Designing a nanobody against MerD

The target is the HTH-type transcriptional regulator MerD from a Gammaproteobacteria bacterium: MKAYTISRLARDAGVSVHIVRDYELRGLFRPCKCTTNGYRIYDKPCLQRLRFILAGKEAGLSLGELECLCKAMDDSDTEHFQRSVTRIRELLAQKIGLQRKFGRQLSALLPHVSRA

The starting nanobody, numbered sequentially rather than by an antibody scheme, is: QVQLVESGGGSVQAGGSLRLSCAASGSTLETYEVGWFRQAPGKEREGVAALYYELGMKYYANSVKGRFTVSLDNAKNTVYLQMNSLKPEDTALYYCAAVPGVSLRRDRPESYDYWGQGTQVTVSA

Predicted complex (target, then binder):
Amino acid sequence: MKAYTISRLARDAGVSVHIVRDYELRGLFRPCKCTTNGYRIYDKPCLQRLRFILAGKEAGLSLGELECLCKAMDDSDTEHFQRSVTRIRELLAQKIGLQRKFGRQLSALLPHVSRA
Amino acid sequence: QVQLVESGGGSVQAGGSLRLSCAASGSTLETYEVGWFRQAPGKEREGVAALYYELGMKYYANSVKGRFTVSLDNAKNTVYLQMNSLKPEDTALYYCAAVPGVSLRRDRPESYDYWGQGTQVTVSA
């Protein structure tokens, strides 16, 4: 098992240590183990999960939406998990729709060739 | 394209433990969802546990939570089902199954593409 410190995890994910701690406190992911001194150990799946969460944030999901998704990912209730994934996909589709609508509004602001 | 071979089945008294192995060849299981299923005589095949290793996602049926643990040894490309505190009700033919990517219906046999031949677990009272 390849072990990561919090500093290495943060560096490899491209975020600050404070972001890693915040996401851990929110329950978005958890360390592989903790030592008796409270030292947190992370592994490759932890890094991949953090990257997954960051990709969701970059796609426009809120931290609250990501918290709900991560709780569902850790839940053994298969129907709850399926509903949560479906809801996230619907939210992303809505955000895409809003982005396209705003893009059309921006295009309407551009000078155009039409003239009298 | 993955081939799965289960092993580790056998007979044990109630309260005992067994560890099932599911060795894979043809592809690495790191990015597969791997599920354990069981079928008792006269019953339908039911989902027991599943693992999607890449994101650390695990599933356990309510009847086995706290007693069974699923894990992957990536170096050996082998998924394990550690079965503790076994009950006579756990007696069944146990199968491992795999599908690429995350399965949205992790407890459903229809969600899995590749299957092993099964290994028998018998728990006597």
């Amino acid at each position: 098992m390849k072990a990561y410190t919090i500093s290495r995890l943060a560096r490899d994910a491209g975020v600050s240590v404070h972001i890693v701690r915040d996401y851990e406190l929110r329950g978005l992911f958890r360390p592989c183990k903790c030592t008796t001194n409270g030292y947190r150990i992370y592994d490759k799946p932890c890094l991949q999960r953090l990257r997954f969460i960051l990709a969701g944030k970059e796609a426009g999901l809120s931290l609250g939406e990501l918290e709900c998704l991560c709780k569902a990912m850790d839940d053994s209730d298969t129907e709850h998990f399926q509903r949560s994934v479906t809801r996230i996909r619907e939210l992303l589709a809505q955000k895409i729709g809003l982005q396209r609508k705003f893009g059309r509004q921006l295009s309407a602001l551009l000078p155009h060739v039409s003239r009298a | 394209q993955v081939q799965l071979v289960e092993s580790g089945g056998g007979s044990v008294q109630a309260g005992g433990s067994l560890r099932l192995s599911c060795a894979a060849s043809g592809s690495t299981l790191e990015t597969y969802e791997v599920g354990w299923f069981r079928q008792a005589p006269g019953k339908e095949r039911e989902g027991v546990a599943a693992l999607y290793y890449e994101l650390g996602m695990k599933y356990y049926a309510n009847s086995v939570k706290g007693r069974f643990t699923v894990s992957l040894d990536n170096a050996k490309n082998t998924v394990y089902l550690q079965m503790n505190s076994l009950k006579p009700e756990d007696t069944a033919l146990y199968y491992c199954a795999a599908v690429p990517g995350v399965s949205l219906r992790r407890d459903r046999p229809e969600s899995y593409d590749y299957w092993g031949q099964g290994t028998q677990v018998t728990v006597s009272a």

All structures and outcomes here are computed predictions, and none has been tested by experiment.

Round 1 makes E54F in the nanobody's CDR2, and the variant outperforms the starting design in silico. The glutamate only grazes target P45 and Q48, whereas the phenylalanine lies against Q48 and forms a backbone hydrogen bond to it. An aromatic ring probably covers this helical surface better than a charged group that prefers water. Elsewhere, binder Y59 and L104 gain contact with target T78 and Q82, respectively. This design becomes the current lead.

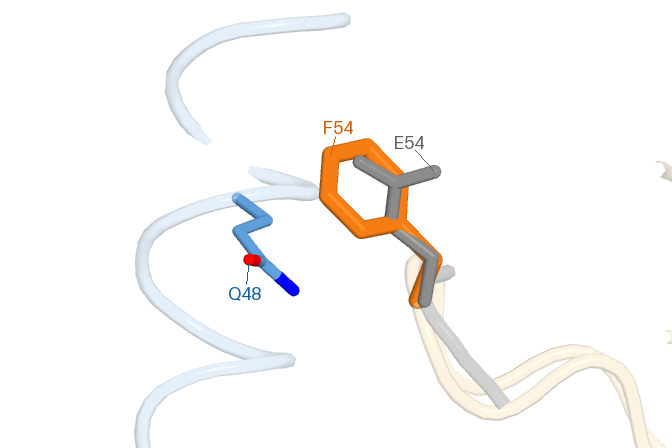
E54F beside target Q48, with the old side chain in gray, the new one in orange and the target in blue. Only one of the repeated predictions is pictured each time, with dashes for its possible hydrogen bonds; the text counts only contacts that most of the models share.

Round 2 tries G56V/R106Q/D107L, which the model finds far less likely to bind than the current lead. Beforehand, binder G56 sits at the edge of target P45 and R49, R106 makes little contact, and D107 in CDR3 rests against target T78 with a hydrogen bond. The variant cannot be placed reliably on the target. Leucine cannot supply aspartate's side-chain hydrogen bond, and valine may restrict a loop shape that glycine allows, but neither explanation is isolated.

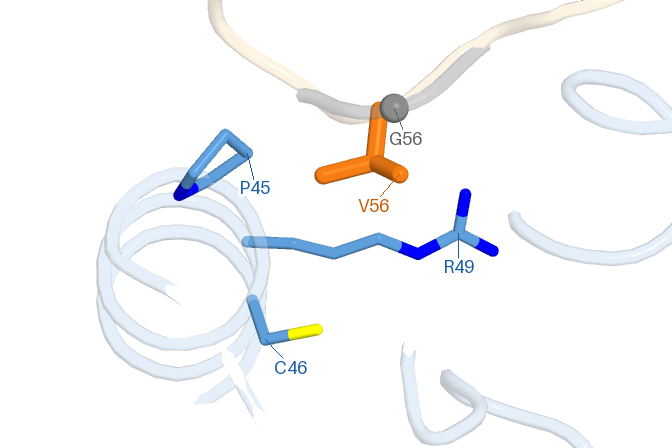
G56V with target P45, C46 and R49.

In round 3, E30W/Y53F/L55H underperforms the current lead by a wide margin in silico. In the lead, binder E30 forms a salt bridge with target K44, binder Y53 covers target P45, and binder L55 meets target Q48 and F52. The variant has no dependable pose. It gives up a charge, a hydroxyl and an aliphatic side chain together, and any of these could matter.

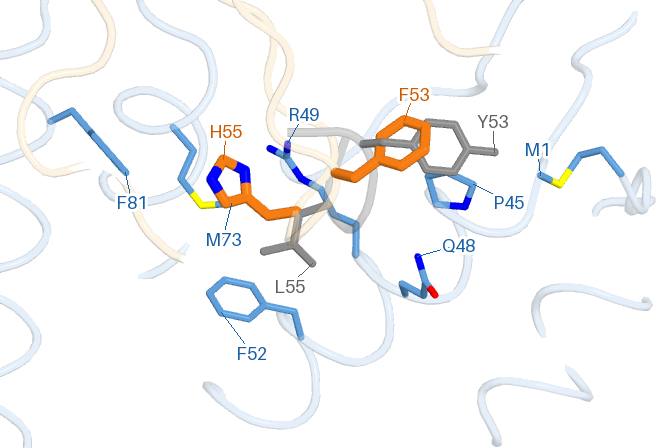
L55H and Y53F laid onto the earlier design's pose, with target residues including P45, Q48, R49 and F52.

Round 4 brings F54S/V102L/S103T, and by the model it is about as likely to bind as the current lead, which stays. Binder S54 keeps the backbone hydrogen bond to target Q48 but loses the ring's packing. In CDR3, L102 contacts target F81 as valine did, and T103 remains at the fringe of that ring.

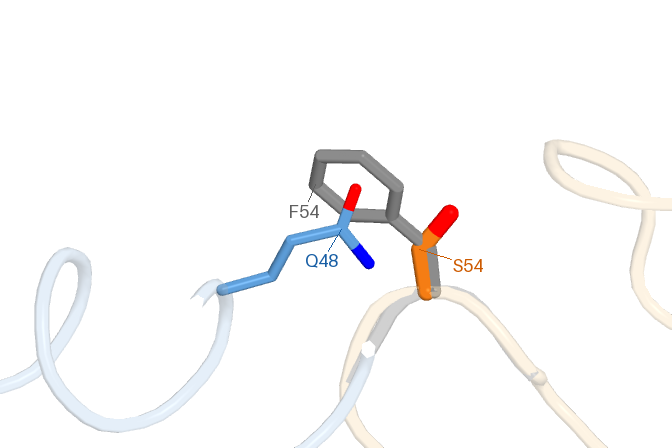
F54S next to target Q48.

With E33S/F54E/S111G, round 5 underperforms the current lead in silico. Binder positions 33 and 111 have no lasting target contact before or after, while returning to glutamate at 54 removes both the packing and the hydrogen bond with target Q48. CDR3 loses the hydrogen bond from R105 to target Q82 but gains others through L104 and R106. Given round 1, the reversal at 54 is the likeliest cause.

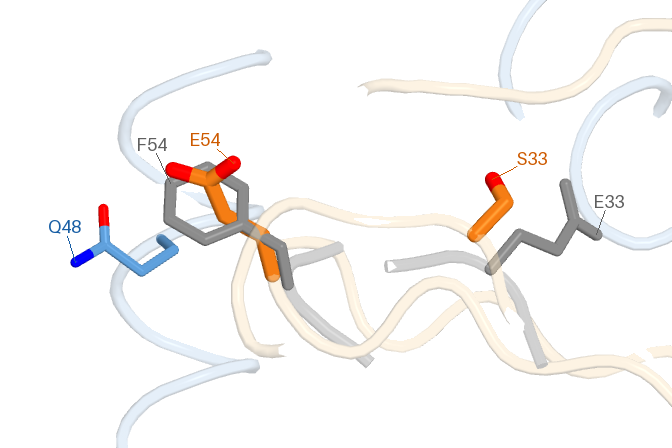
F54E and E33S, with target Q48.

Round 6 tests F54S alone, and the model rates it far less likely to bind than the current lead. Again the backbone hydrogen bond to target Q48 survives and the packing disappears, suggesting that the ring contributes. Yet the same serine is tolerated in round 4. V102L or S103T may compensate there, although the contacts do not show how.

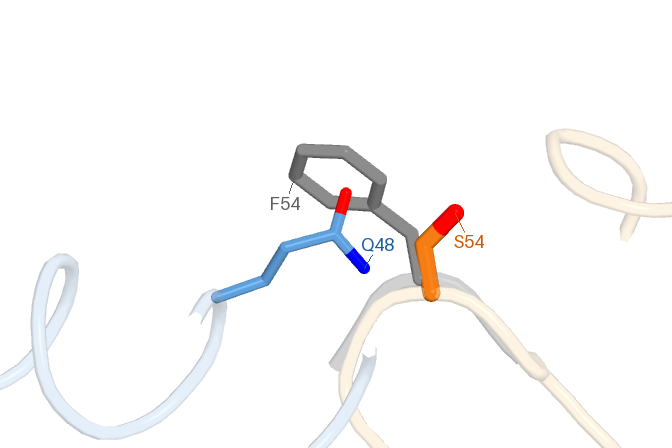
The single substitution F54S beside target Q48.

Round 7 combines E33T/G56H/E110S and outperforms the current lead in silico. Where glycine offered no side chain, binder H56 hydrogen-bonds to target D43, fits against P45 and C46, and makes a backbone hydrogen bond to R49. Histidine plausibly suits this spot because it offers both a flat packing surface and a donor for the aspartate. Binder R106 also gains contact with target F81 and hydrogen bonds to the backbone of M73 and D75, while binder E30 loses its salt bridge. Positions 33 and 110 make no stable target contact, so G56H is the most visible explanation, though it is not tested alone. All three substitutions carry forward.

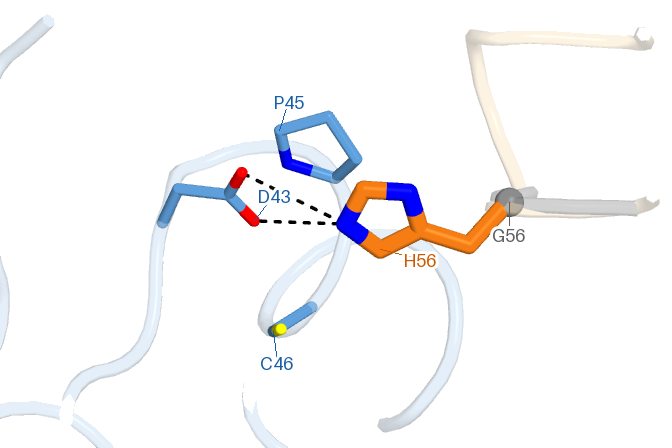
G56H with target D43, P45 and C46.

R105Y, in round 8, leaves the nanobody less likely to bind than the current lead, by the model. The CDR3 arginine hydrogen-bonds to target T78 and lies along T78 and E79, whereas tyrosine meets Q82 instead. A flexible, positively charged donor seems better matched to a threonine with an acidic neighbor.

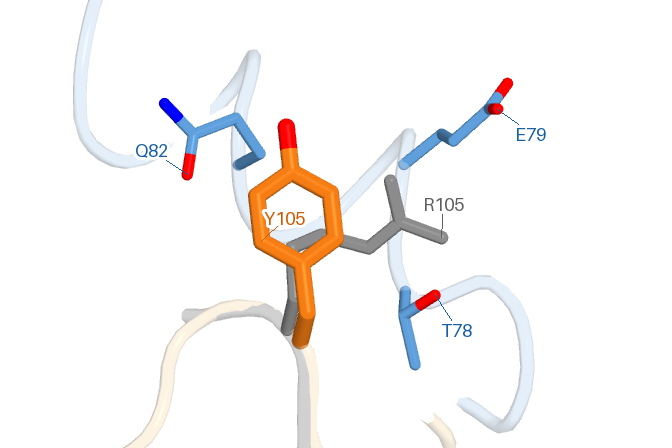
R105Y with target T78, E79 and Q82.

Round 9 makes M57I in CDR2 and performs about level with the current lead in silico. Methionine spans target M73 and F81, while the shorter, branched isoleucine reaches only M73. The contact with F81 from this position therefore appears dispensable here. The lead keeps its methionine.

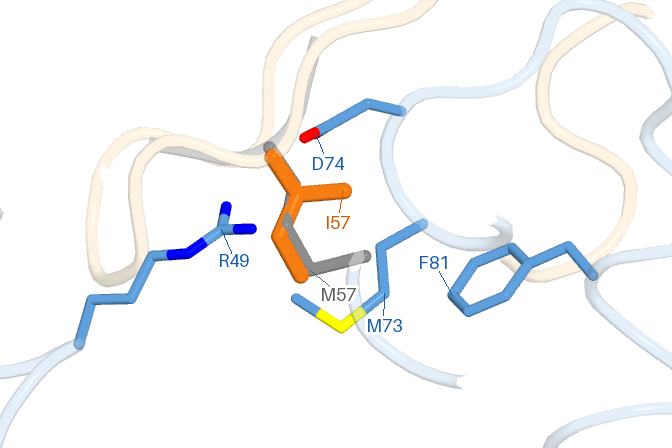
M57I among target R49, M73, D74 and F81.

Round 10 tries E30D/Y59W/P100K, which the model finds more likely to bind than the current lead. Binder W59 retains tyrosine's contacts with target S76 and T78 and adds a hydrogen bond to the backbone of S76. Tryptophan's broad ring and NH donor may suit a target loop whose backbone is accessible. Binder position 30 goes from marginal contact to none that persists, and position 100 has none in either form. The contacts point to Y59W without excluding indirect help from the others, and the whole variant becomes the current lead.

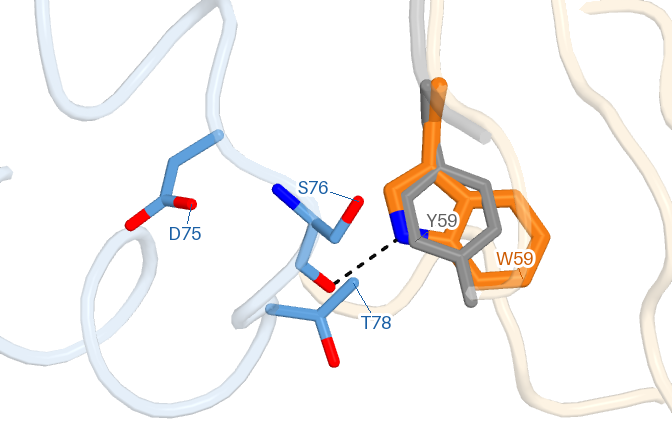
Y59W beside target D75, S76 and T78.

In round 11, S103K underperforms the current lead in silico. Both serine and lysine at this CDR3 position merely brush target F81, and binder N62 even gains a hydrogen bond to target S76. The contacts do not explain the decline.

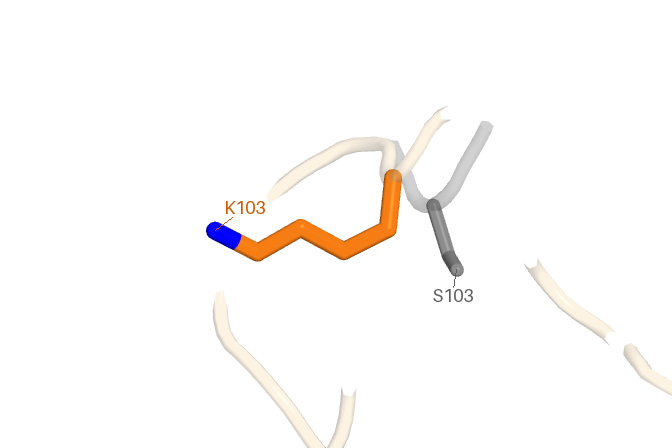
S103K, with no target residue near enough to be drawn.

Round 12 introduces Y53R/S103T/D107N, and by the model it is much less likely to bind than the current lead. No trustworthy pose emerges. In the lead, binder Y53 rests on target P45, S103 is peripheral, and D107 hydrogen-bonds to target T78. Aromatic rings often pair well with proline, so arginine may be a poor replacement, and asparagine is a weaker acceptor than aspartate. S103T is the lesser suspect, having been tolerated in round 4's combination.

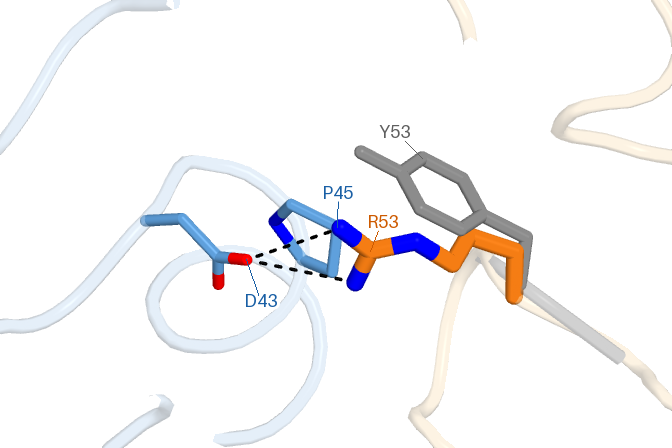
Y53R with target D43 and P45.

The round 13 variant, H56Q/M57I/V102M, underperforms the current lead in silico. Binder Q56 preserves the contacts with target P45, C46 and R49 but trades the hydrogen bond to D43 for one to the backbone of target R30. Binder I57 again loses target F81, M102 keeps its contact with that ring, and binder L55 no longer packs against target Q48. Since M57I alone changes little, losing the D43 bond is a reasonable but unproven explanation.

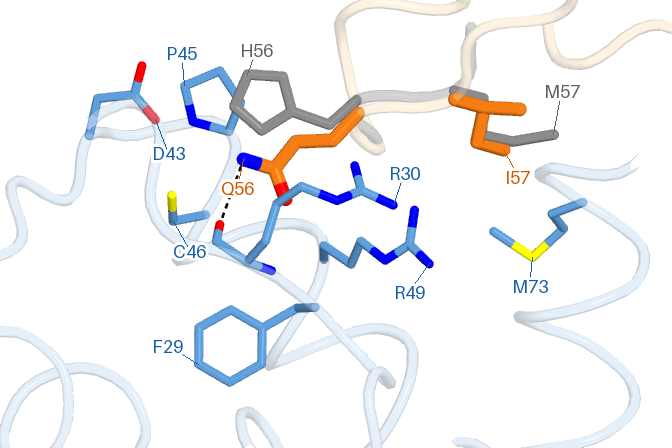
H56Q and M57I with target residues including R30, D43, P45, C46, R49 and M73.

Round 14 makes F54Y, and the model sees essentially no change in the likelihood of binding. Tyrosine reproduces both the packing and the backbone hydrogen bond with target Q48, although binder K65 loses a hydrogen bond to target S76. The ring seems to be the useful feature, with the hydroxyl bringing no net benefit. The current lead retains F54.

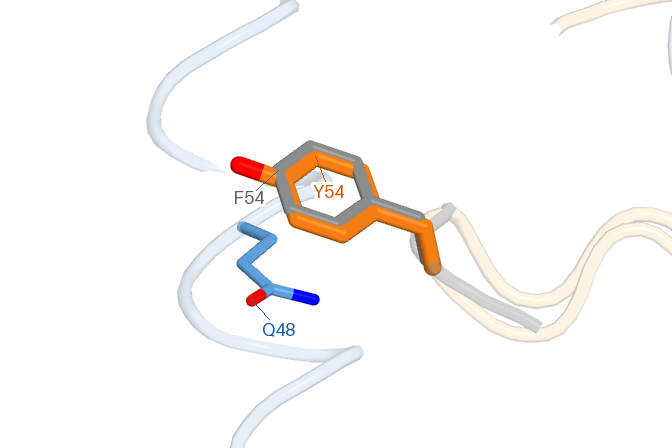
F54Y next to target Q48.

Round 16 is not the only test of a polar side chain in this loop, as round 15 makes Y53R/L55Q/M57R, which greatly underperforms the current lead in silico. In the lead, Y53 covers target P45, L55 lies against target Q48, R49 and F52 with a backbone hydrogen bond to R49, and M57 bridges target M73 and F81. The model cannot settle on a placement for the variant. Putting charged and polar groups against this largely nonpolar surface probably disrupts the packing, though the blame cannot be divided.

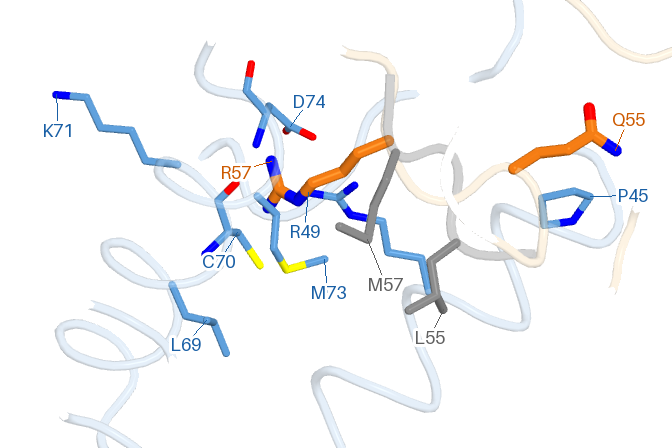
M57R and L55Q laid onto the earlier design's pose, with target residues including P45, R49, M73 and D74.

With F54N in round 16, the nanobody is less likely to bind than the current lead, by the model. Asparagine still touches target Q48, but the backbone hydrogen bond is gone. A small polar side chain may hold this part of CDR2 in place less well than a ring does.

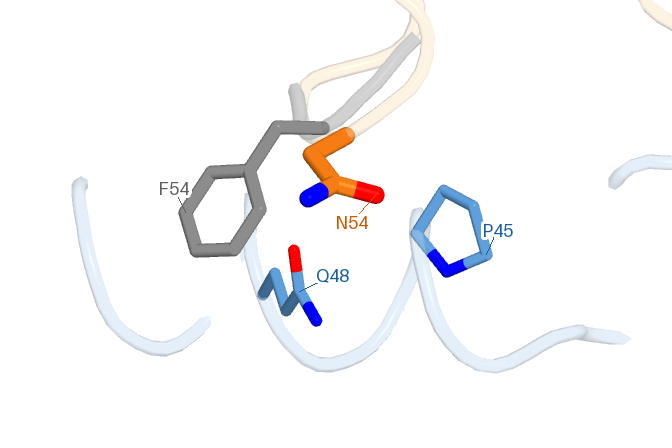
F54N with target P45 and Q48.

The best design overall is the lead from round 10, carrying E30D/E33T/E54F/G56H/Y59W/P100K/E110S. It far outperforms the starting nanobody in silico, although its interface is predicted with only moderate confidence. Its sequence is: QVQLVESGGGSVQAGGSLRLSCAASGSTLDTYTVGWFRQAPGKEREGVAALYYFLHMKWYANSVKGRFTVSLDNAKNTVYLQMNSLKPEDTALYYCAAVKGVSLRRDRPSSYDYWGQGTQVTVSA

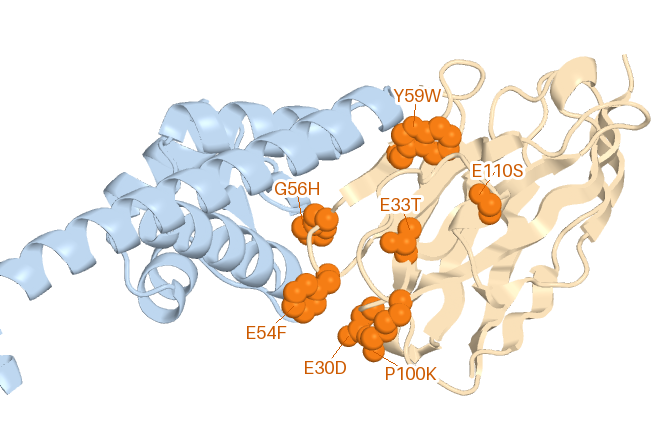
The whole final complex, with MerD in pale blue, the nanobody in pale orange and the side chains that differ from the start as orange spheres.

Against MerD, the predictions favor a CDR2 rich in rings and nonpolar side chains. Binder position 54 does best with phenylalanine or tyrosine against target Q48. Histidine at 56, reaching target D43, and tryptophan at 59, reaching the backbone of target S76, are also favored, though each arrives with other substitutions. Binder Y53, L55 and M57 cover target P45, F52 and M73, with isoleucine tolerated at 57, and framework Y60 and K65 add hydrogen bonds to target S76. In CDR3, the favored design sets nonpolar V102 and L104 against target F81, uses R106 to reach target F81 and the M73 backbone, and keeps R105 and D107 as hydrogen-bond partners for target T78.

The predictions disfavor glutamate or a lone change to serine or asparagine at binder position 54, tyrosine at 105 and lysine at 103. Every combination that alters binder Y53, L55 or D107 fares far worse in the model, so those residues are best preserved until they are tested individually.